A minibinder against a GIN domain protein from Vibrionaceae

Target sequence: MKEGFIFEFVNGSINTLTFNGKQNAYITELDAKYFHLAINGFGQSLLSGHVEHFIVSLNGAAQVEASSLESQSGKINVSGSGLVKINVVSELDAKVNGSGRIEYLAKPNSLETHVNDSGSISLSQ

Starting binder sequence: PRYEPLIDAEDGTVILRPDPDAPPDARAPRERVFEPGEVPGLEPNVPADVVVRGDGRVTIRPA

The two are predicted to dock like this:
Amino acid sequence: MKEGFIFEFVNGSINTLTFNGKQNAYITELDAKYFHLAINGFGQSLLSGHVEHFIVSLNGAAQVEASSLESQSGKINVSGSGLVKINVVSELDAKVNGSGRIEYLAKPNSLETHVNDSGSISLSQ
Amino acid sequence: PRYEPLIDAEDGTVILRPDPDAPPDARAPRERVFEPGEVPGLEPNVPADVVVRGDGRVTIRPA
């Protein structure tokens, strides 16, 4: 028997989604101008679709797999030891505080990076 | 109307806040809080699976 509790946001969209604790998230078929994913904790998030502006705020050790989410611009902040994998075409602003990592699928037209500790921001192999 | 969901697997809560950037509307939904025990499959300190579709459907269940 399949279990689950369903929220349906009729005639609306979700522009910001916040997770606390440990969750596995499957966020599919995004088609939006703006999407902000905030994660405070652990777990894996998989994202797919298209957005103009993708914002990630990751505080903890979670993993965000967004290589199948085509984003025009991205602003990615990782604090802690988490991992974010992204596909940003035009502008990427990426920041790591701690030992986490941000991996981009291909070189964007414009790239700004800042690493405050032992983490890294790099092109995925 | 748009919501900013907070899904908390540590506390077992869900908070739905109206998007603060949306235009004011007398019919705008108010904050809705789901307490521990009100969301089947979201229990304190139990990992959860959350499926979010672009059409606005969100499903929460235990991992």
């Amino acid at each position: 028997m399949k279990e689950g509790f369903i929220f349906e946001f009729v005639n609306g969209s979700i522009n910001t989604l916040t997770f606390n604790g440990k969750q596995n998230a499957y966020i599919t078929e995004l088609d939006a101008k703006y999407f902000h994913l905030a994660i405070n904790g652990f777990g894996q998030s998989l994202l797919s679709g298209h957005v103009e502006h993708f914002i990630v705020s990751l505080n903890g050790a979670a993993q965000v797999e967004a290589s199948s989410l085509e984003s025009q611009s991205g602003k990615i902040n990782v604090s802690g030891s988490g991992l974010v994998k992204i596909n940003v075409v035009s502008e990427l602003d990426a920041k790591v505080n701690g030992s986490g990592r941000i991996e981009y699928l291909a070189k964007p037209n414009s790239l700004e990076t800042h690493v405050n500790d032992s983490g890294s921001i790099s092109l995925s192999q | 109307p748009r919501y900013e969901p907070l899904i908390d697997a540590e506390d077992g809560t869900v908070i739905l806040r109206p998007d603060p950037d949306a235009p004011p509307d007398a019919r705008a939904p108010r904050e809705r809080v789901f307490e521990p025990g009100e969301v089947p499959g979201l229990e304190p300190n139990v990992p959860a699976d959350v499926v979010v579709r672009g059409d606005g459907r969100v499903t929460i269940r235990p991992a």

The target was a putative auto-transporter adhesin head GIN domain-containing protein, and the site consisted mainly of strands near its N-terminus. Strands 1, 4 and 5 of the 63-residue binder paired with target residues 18–20, 22–28 and 5–9, respectively. Between these pairings, binder side chains met the target's Phe5, Phe7, Phe9, Ile14, Leu17, Phe19 and Ile27.

All structures and effects on binding described here came from computation, not experiment. Each variant was made from the best design so far, called the parent, and compared with it.

In terms of predicted binding, Asp49 to Ser with Asp55 to Glu made the binder far inferior to the parent. Asp49, on strand 4, had hydrogen-bonded to the target's Asn24 and rested against Tyr26, while Asp55, in a loop, only grazed the target. Serine may have been too short to replace Asp49, but the variant had no reliable modelled pose to check.

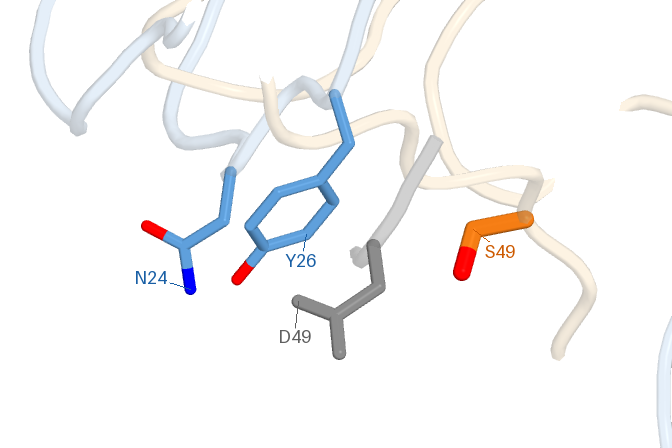
Asp49 to Ser, laid onto the parent's pose, with the old side chain gray, the new one orange and the target's Asn24 and Tyr26 blue. Each close-up shows one of several predicted models, with close polar atoms joined by dashes; the discussion ignores those that don't recur across predictions.

Introduced together, Pro5 to Ile and Ala48 to Tyr compromised the computed affinity. Ile5, on strand 1, reached the target's Phe7 and added a backbone hydrogen bond to Thr16, which proline, lacking an amide hydrogen, cannot donate. Tyr48, on strand 4, bonded to the target's Gln23 but gave up a backbone bond to Lys22. The binder's Asp8 also lost its bond to the target's Asn20, so the losses may have outweighed the gains.

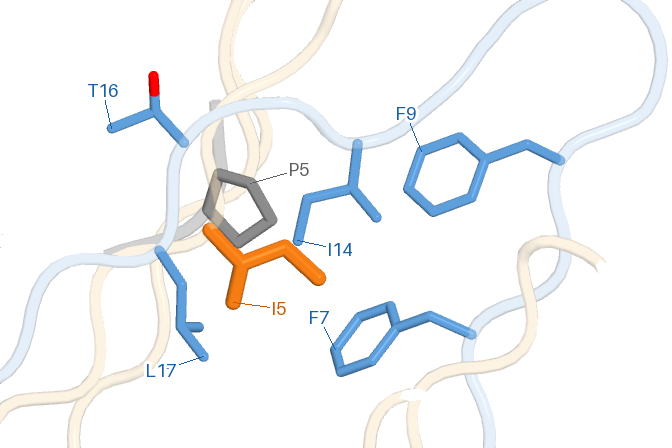
Pro5 to Ile, with the target's Phe7, Phe9, Ile14, Thr16 and Leu17.

With Leu6 to Met, Val46 to Ser and Ile60 to Leu in place, predicted binding was much weaker. Leu6 had lain against the target's Thr18, Val46 had brushed Lys22, and Ile60 had paired with Phe5 and touched Phe7. Isoleucine's branching suits a strand better than leucine's, but no dependable pose emerged and the cause stayed open.

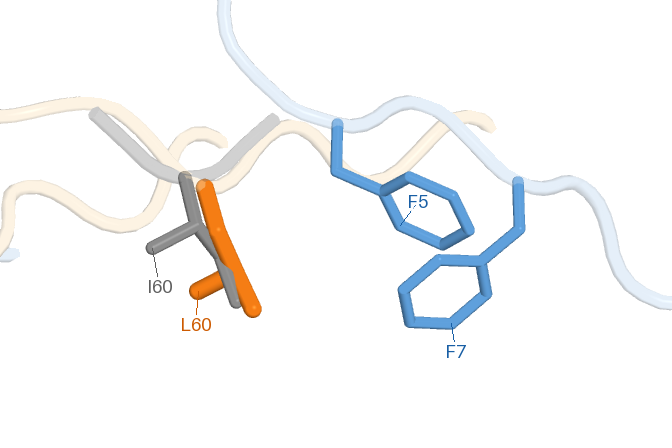
Ile60 to Leu, with the target's Phe5 and Phe7.

The next variant carried Leu6 to Ile, Leu16 to Ile and Phe34 to Leu, and its modelled binding was diminished. Ile16, on strand 2, extended its contacts to the target's Ile14 and Leu17, but Ile6 left Thr18, and the smaller Leu34, on strand 3, left Phe5. The pose shifted and binder residues 2–4 lost contacts, suggesting that even conservative hydrophobic swaps could unsettle the fit.

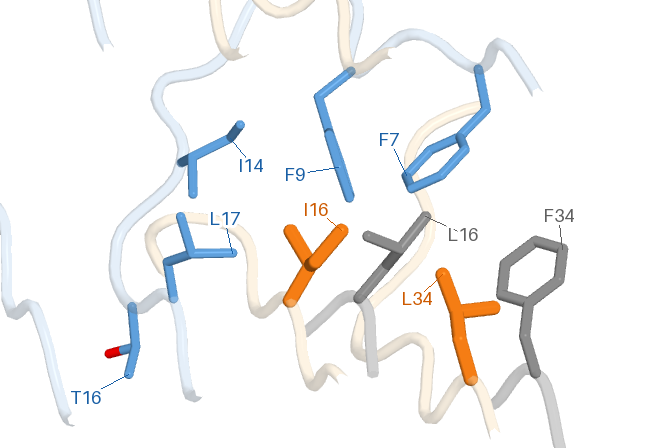
Leu16 to Ile and Phe34 to Leu, with the old binder laid onto the new pose, by the target's Phe7, Phe9, Ile14 and Leu17.

The Leu16 to Ser, Arg57 to Tyr variant was predicted to underperform the parent badly. Leu16 had covered the target's Phe7 and Phe9, and Arg57, on strand 5, had formed a salt bridge with Glu8. A small, polar serine would cover aromatic rings poorly, and tyrosine has no positive charge, though no trustworthy pose was available to confirm either effect.

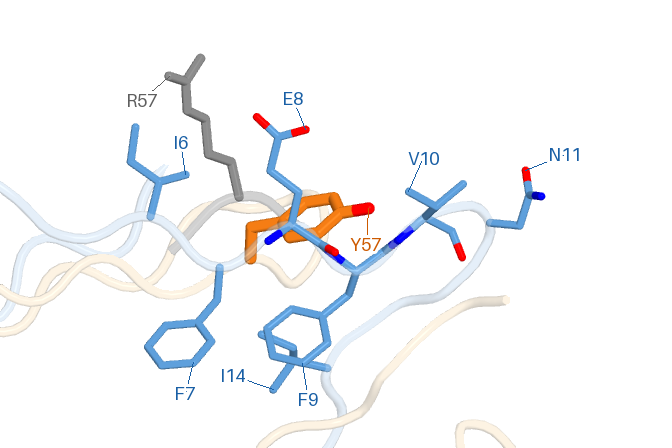
Arg57 to Tyr, laid onto the parent's pose, near the target's Ile6, Glu8 and Phe9.

Glu38 to Trp with Ala63 to Thr left the binder far inferior in computed binding, and its position on the target was uncertain. These loop residues had only skimmed the target's Phe5 and Asn24, respectively, so their contacts did not explain the drop.

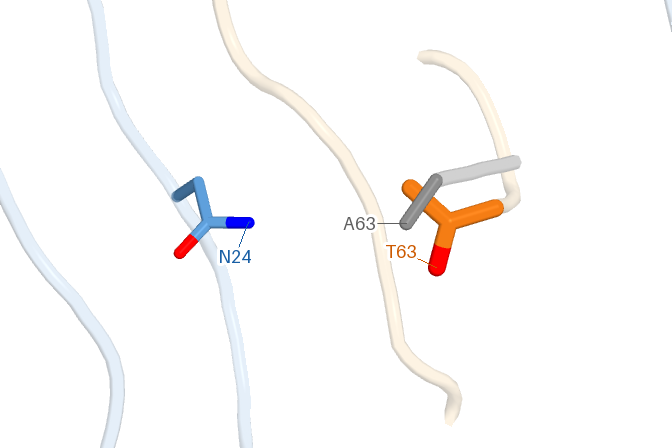
Ala63 to Thr, with the target's Asn24.

Glu4 to Arg and Pro5 to Leu together improved the predicted affinity. Arg4 lay against the target's Thr16, as glutamate had. Leu5 traded contact with the target's Phe9 for Phe7, kept Ile14 and Leu17, and added a backbone bond to Thr16. The binder's Pro1 and Tyr3 also gained backbone bonds along target residues 13–15, although its Val14, Leu16 and Phe34 left Phe7. The longer pairing plausibly helped, but it had also appeared with Ile5 and so was no guarantee. This variant became the parent.

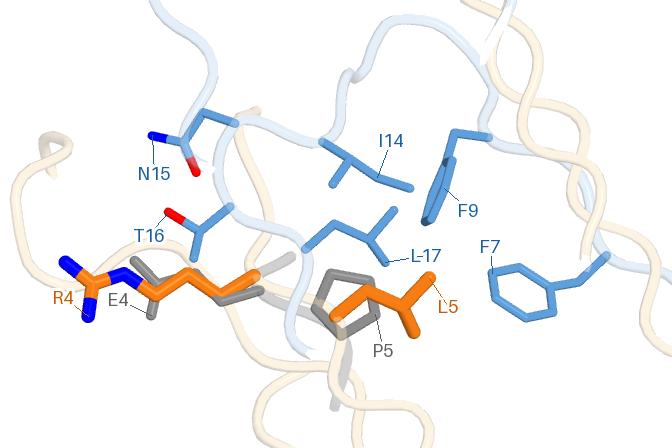
Pro5 to Leu and Glu4 to Arg, with the target's Phe7, Ile14, Thr16 and Leu17.

With Arg2 to His and Ile7 to Met, binding was expected to be much weaker. His2 settled against the target's Asn15, and Met7 kept the strand pairing and the contact with Phe19 while adding a bond to Gln23. However, the binder's Leu5, Asp8 and Ala48 lost interactions with the target's Phe7, Asn20 and Lys22, respectively. The longer, flexible methionine may have disturbed its neighbours.

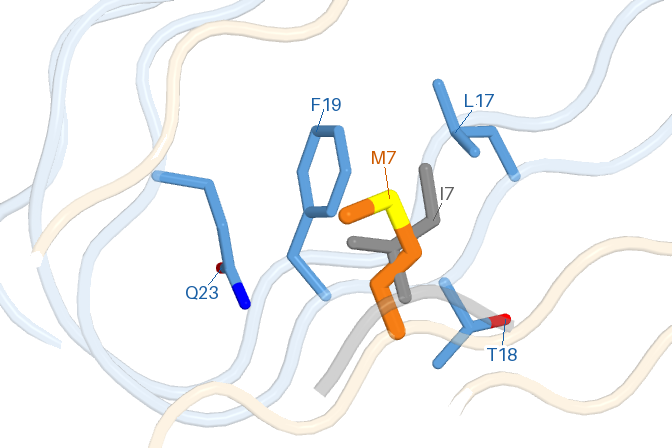
Ile7 to Met, with the target's Leu17, Thr18, Phe19 and Gln23.

When Arg2 to Gln was combined with Ala48 to Pro, modelled binding was enhanced. Gln2 hydrogen-bonded to the target's Ser13 and lay against Asn15, both of which arginine had hardly reached. Pro48 gave up the backbone bond to the target's Lys22 but kept that to Asn24 and rested on Gln23, perhaps stiffening the start of strand 4. The binder's Val14 and Phe34 returned to the target's Phe7 as Leu5 left it. Both changes were carried forward.

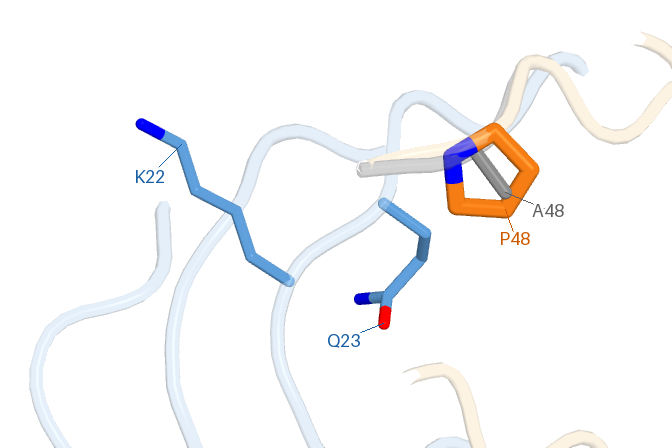
Ala48 to Pro, with the target's Lys22 and Gln23.

The Val39 to Tyr, Val51 to Ile variant fell far short of the parent in predicted binding. The larger side chains kept their partners, the target's Phe5 and Tyr26, respectively. The binder's Pro40 lost contact with Phe5, possibly crowded out by tyrosine, but contacts were gained elsewhere and the size of the drop was unexplained.

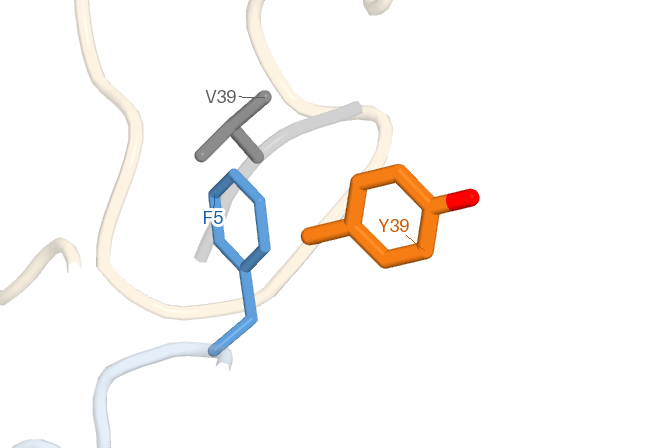
Val39 to Tyr, with the target's Phe5.

Asp8 to Thr with Pro48 to Gln made the binder far inferior in modelled binding. Thr8 still bonded to the target's Asn20, and Gln48 kept proline's contacts with Gln23 and Asn24. The binder's Gly56 lost a backbone bond to the target's Phe9, but the contacts explained little. Losing proline's rigidity or aspartate's charge may have mattered.

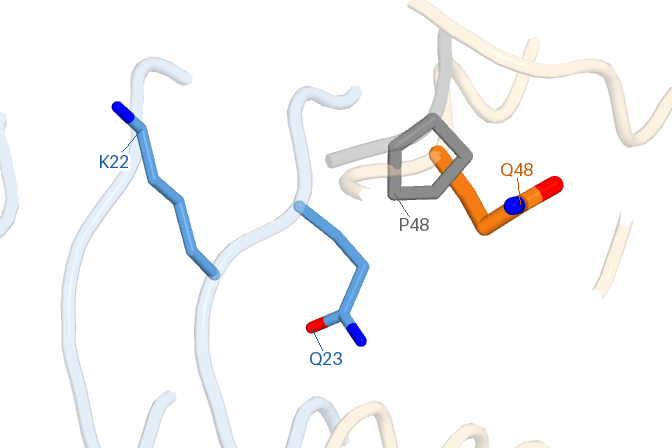
Pro48 to Gln, with the target's Lys22 and Gln23.

Arg4 to Glu, Glu10 to Asp and Asn45 to Gly gave an improved computed affinity. The restored Glu4 stayed on the target's Thr16 and now hydrogen-bonded to Thr18, whose hydroxyl suits a carboxylate. In the loops, Asp10 drew back from the target's Gly21, and position 45 still made no lasting contact. The binder's Tyr3 and Asp19 gained bonds to the target's Thr16, and Asp19 another to Tyr34, while bonds from Gln2 to Ser13 and Asp19 to Asn15 were lost. The new polar network may have accounted for the gain, and this variant became the parent.

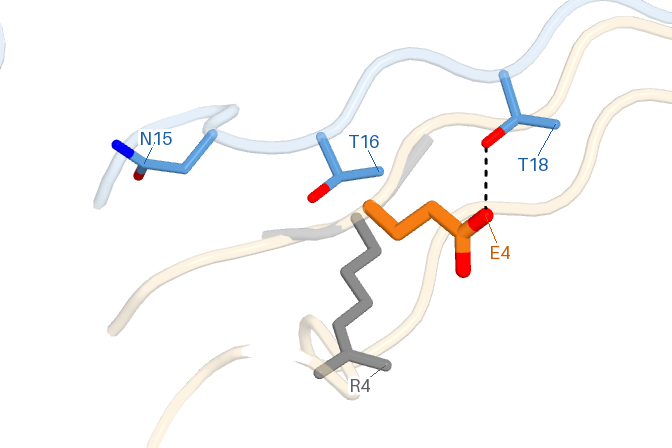
Arg4 to Glu, with the target's Asn15, Thr16 and Thr18.

With Asp10 to Glu and Gly56 to Pro in place, predicted binding was much weaker. Glu10 regained the target's Gly21, and Pro56, like glycine, only skirted target residues 7–9. The binder's Phe34 left the target's Phe5, and its Asp19 lost the bond to Tyr34. Proline may have strained the start of strand 5, where glycine allowed a flexible backbone.

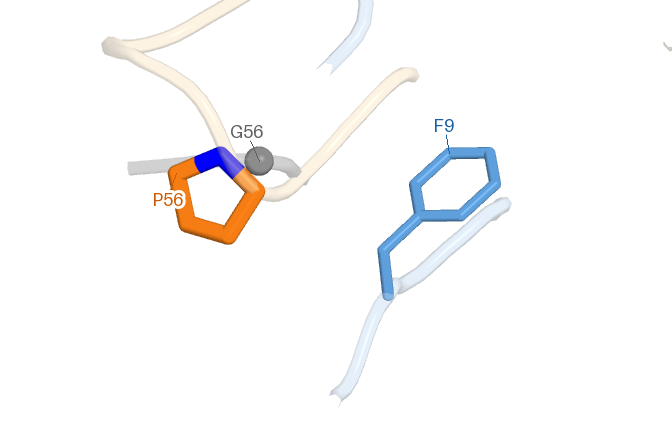
Gly56 to Pro, with the target's Phe9.

In the variant with Ile7 to Val and Asp49 to Asn, computed binding was preserved, and the parent was retained. Val7 kept the pairing with the target's Thr18 and Asn20 and the contact with Phe19, and Asn49 still bonded to Asn24. A smaller branched residue apparently sufficed at position 7, and position 49 seemed not to need a charge.

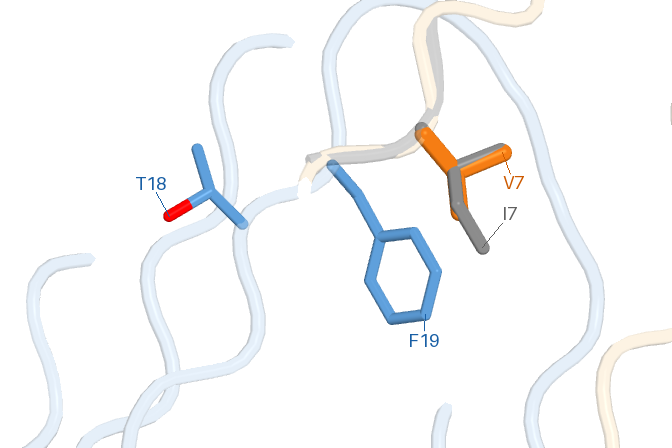
Ile7 to Val, with the target's Thr18 and Phe19.

The Pro1 to Met, Arg57 to His variant paralleled the parent in predicted binding and was not adopted. Met1 replaced proline's packing against the target's Asn11 with a backbone bond, while His57 lost the salt bridge to Glu8 and the contact with Ile6. Either that bridge mattered little or the two changes offset each other.

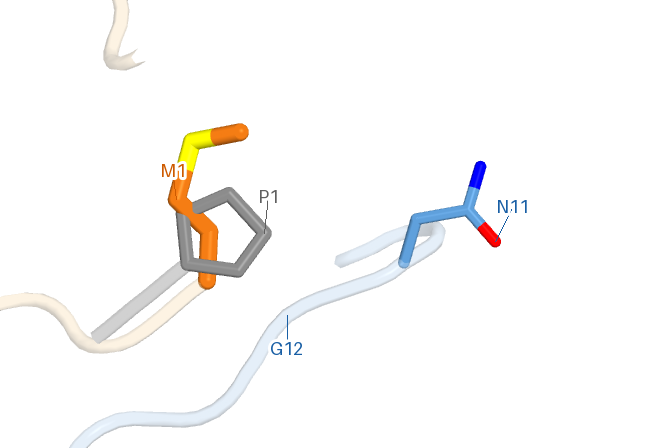
Pro1 to Met, with the target's Asn11 and Gly12.

Leu6 to Glu with Phe34 to Gly was expected to make the binder far inferior. Glu6 stayed on the target's Thr18 and bonded to Asn20, while the binder's Asp8 lost its own bond there. Gly34 abandoned the target's Phe5 and Phe7. Removing the ring probably left a hydrophobic gap and may have loosened strand 3.

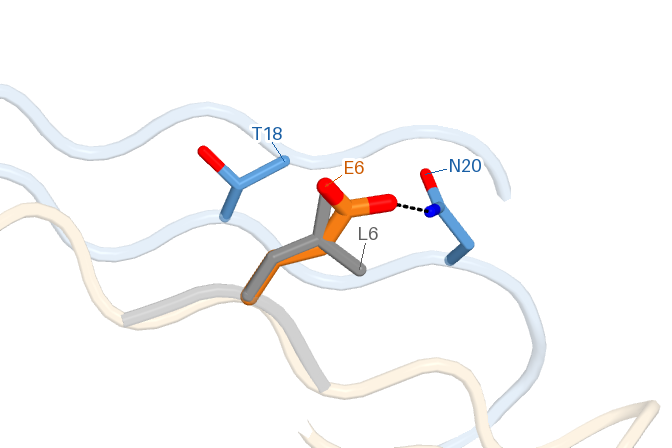
Leu6 to Glu, with the target's Thr18 and Asn20.

Leu6 to Tyr and Val52 to Ile compromised the modelled affinity. Ile52, on strand 4, added contacts with the target's Ile14 and Leu17. Tyr6, like Glu6, took over the bond to the target's Asn20 from Asp8, and the binder's Asp55 came close to the target's Glu29. That exchange and the like-charge repulsion may have outweighed the extra packing.

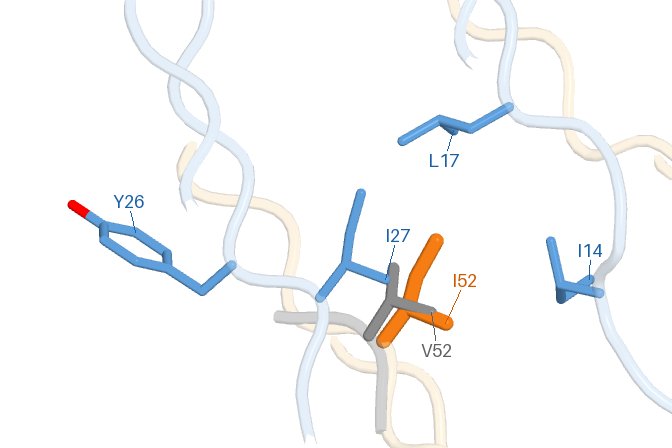
Val52 to Ile, with the target's Ile14, Leu17, Tyr26 and Ile27.

With Val50 to Leu and Gly54 to Arg, predicted binding was much weaker. Leu50 added the target's Gln23 and Ala25 to its contact with Phe19. Arg54 formed a salt bridge with the target's Asp31 but lost glycine's backbone bond to Thr28, and the binder's Val51 left Tyr26. The added bulk may have disturbed the pairing of strand 4.

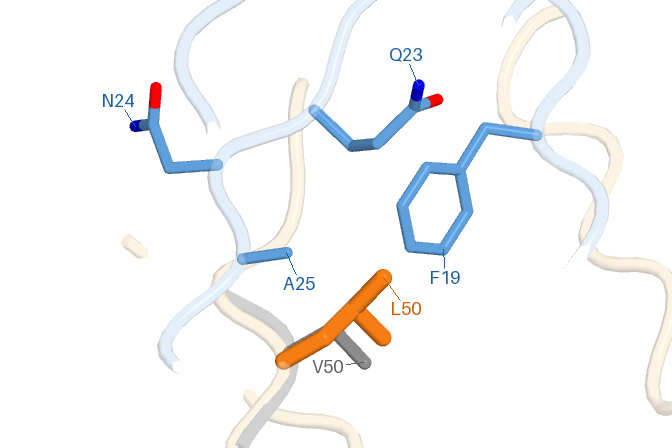
Val50 to Leu, with the target's Phe19, Gln23, Asn24 and Ala25.

The best design overall differed from the start by Arg2 to Gln, Pro5 to Leu, Glu10 to Asp, Asn45 to Gly and Ala48 to Pro. It was predicted to bind far better, with a confidently modelled interface.

Final binder sequence: PQYELLIDADDGTVILRPDPDAPPDARAPRERVFEPGEVPGLEPGVPPDVVVRGDGRVTIRPA

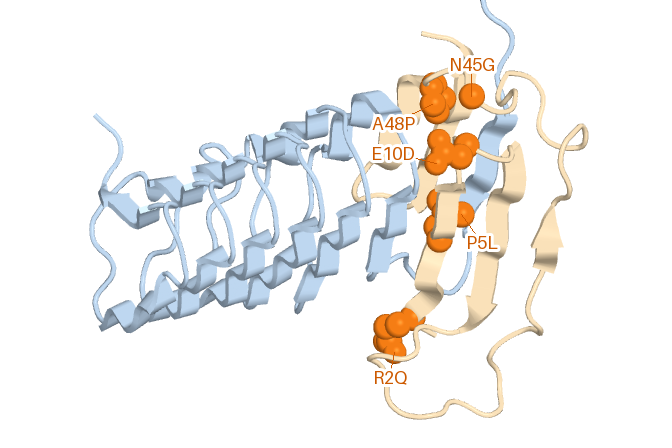
The final complex, with the target pale blue, the binder pale orange and the side chains that differ from the start as orange spheres.

Because changes always came in groups, preferences at single positions remained inferences. The predictions favored a binder that paired along three target segments, with strand 1 extended back to the target's Ser13. Hydrophobic side chains carried the centre: the binder's Leu5 against the target's Phe7, Ile14 and Leu17, Ile or Val at 7 and Val50 against Phe19, and Leu16, Phe34, Val39 and Ile60 over Phe5, Phe7 and Phe9. At the edges, they favored Gln2, Leu6 and Pro48, with hydrogen bonds from Glu4 to the target's Thr18, Asp8 to Asn20, Asp19 to Thr16 and Tyr34, and Asp or Asn at 49 to Asn24. They argued against shrinking the binder's Leu16 or Phe34, enlarging Val39, Val50 or Val52, replacing Gly54 or Gly56, and placing residues at position 6 that compete with Asp8 for the target's Asn20.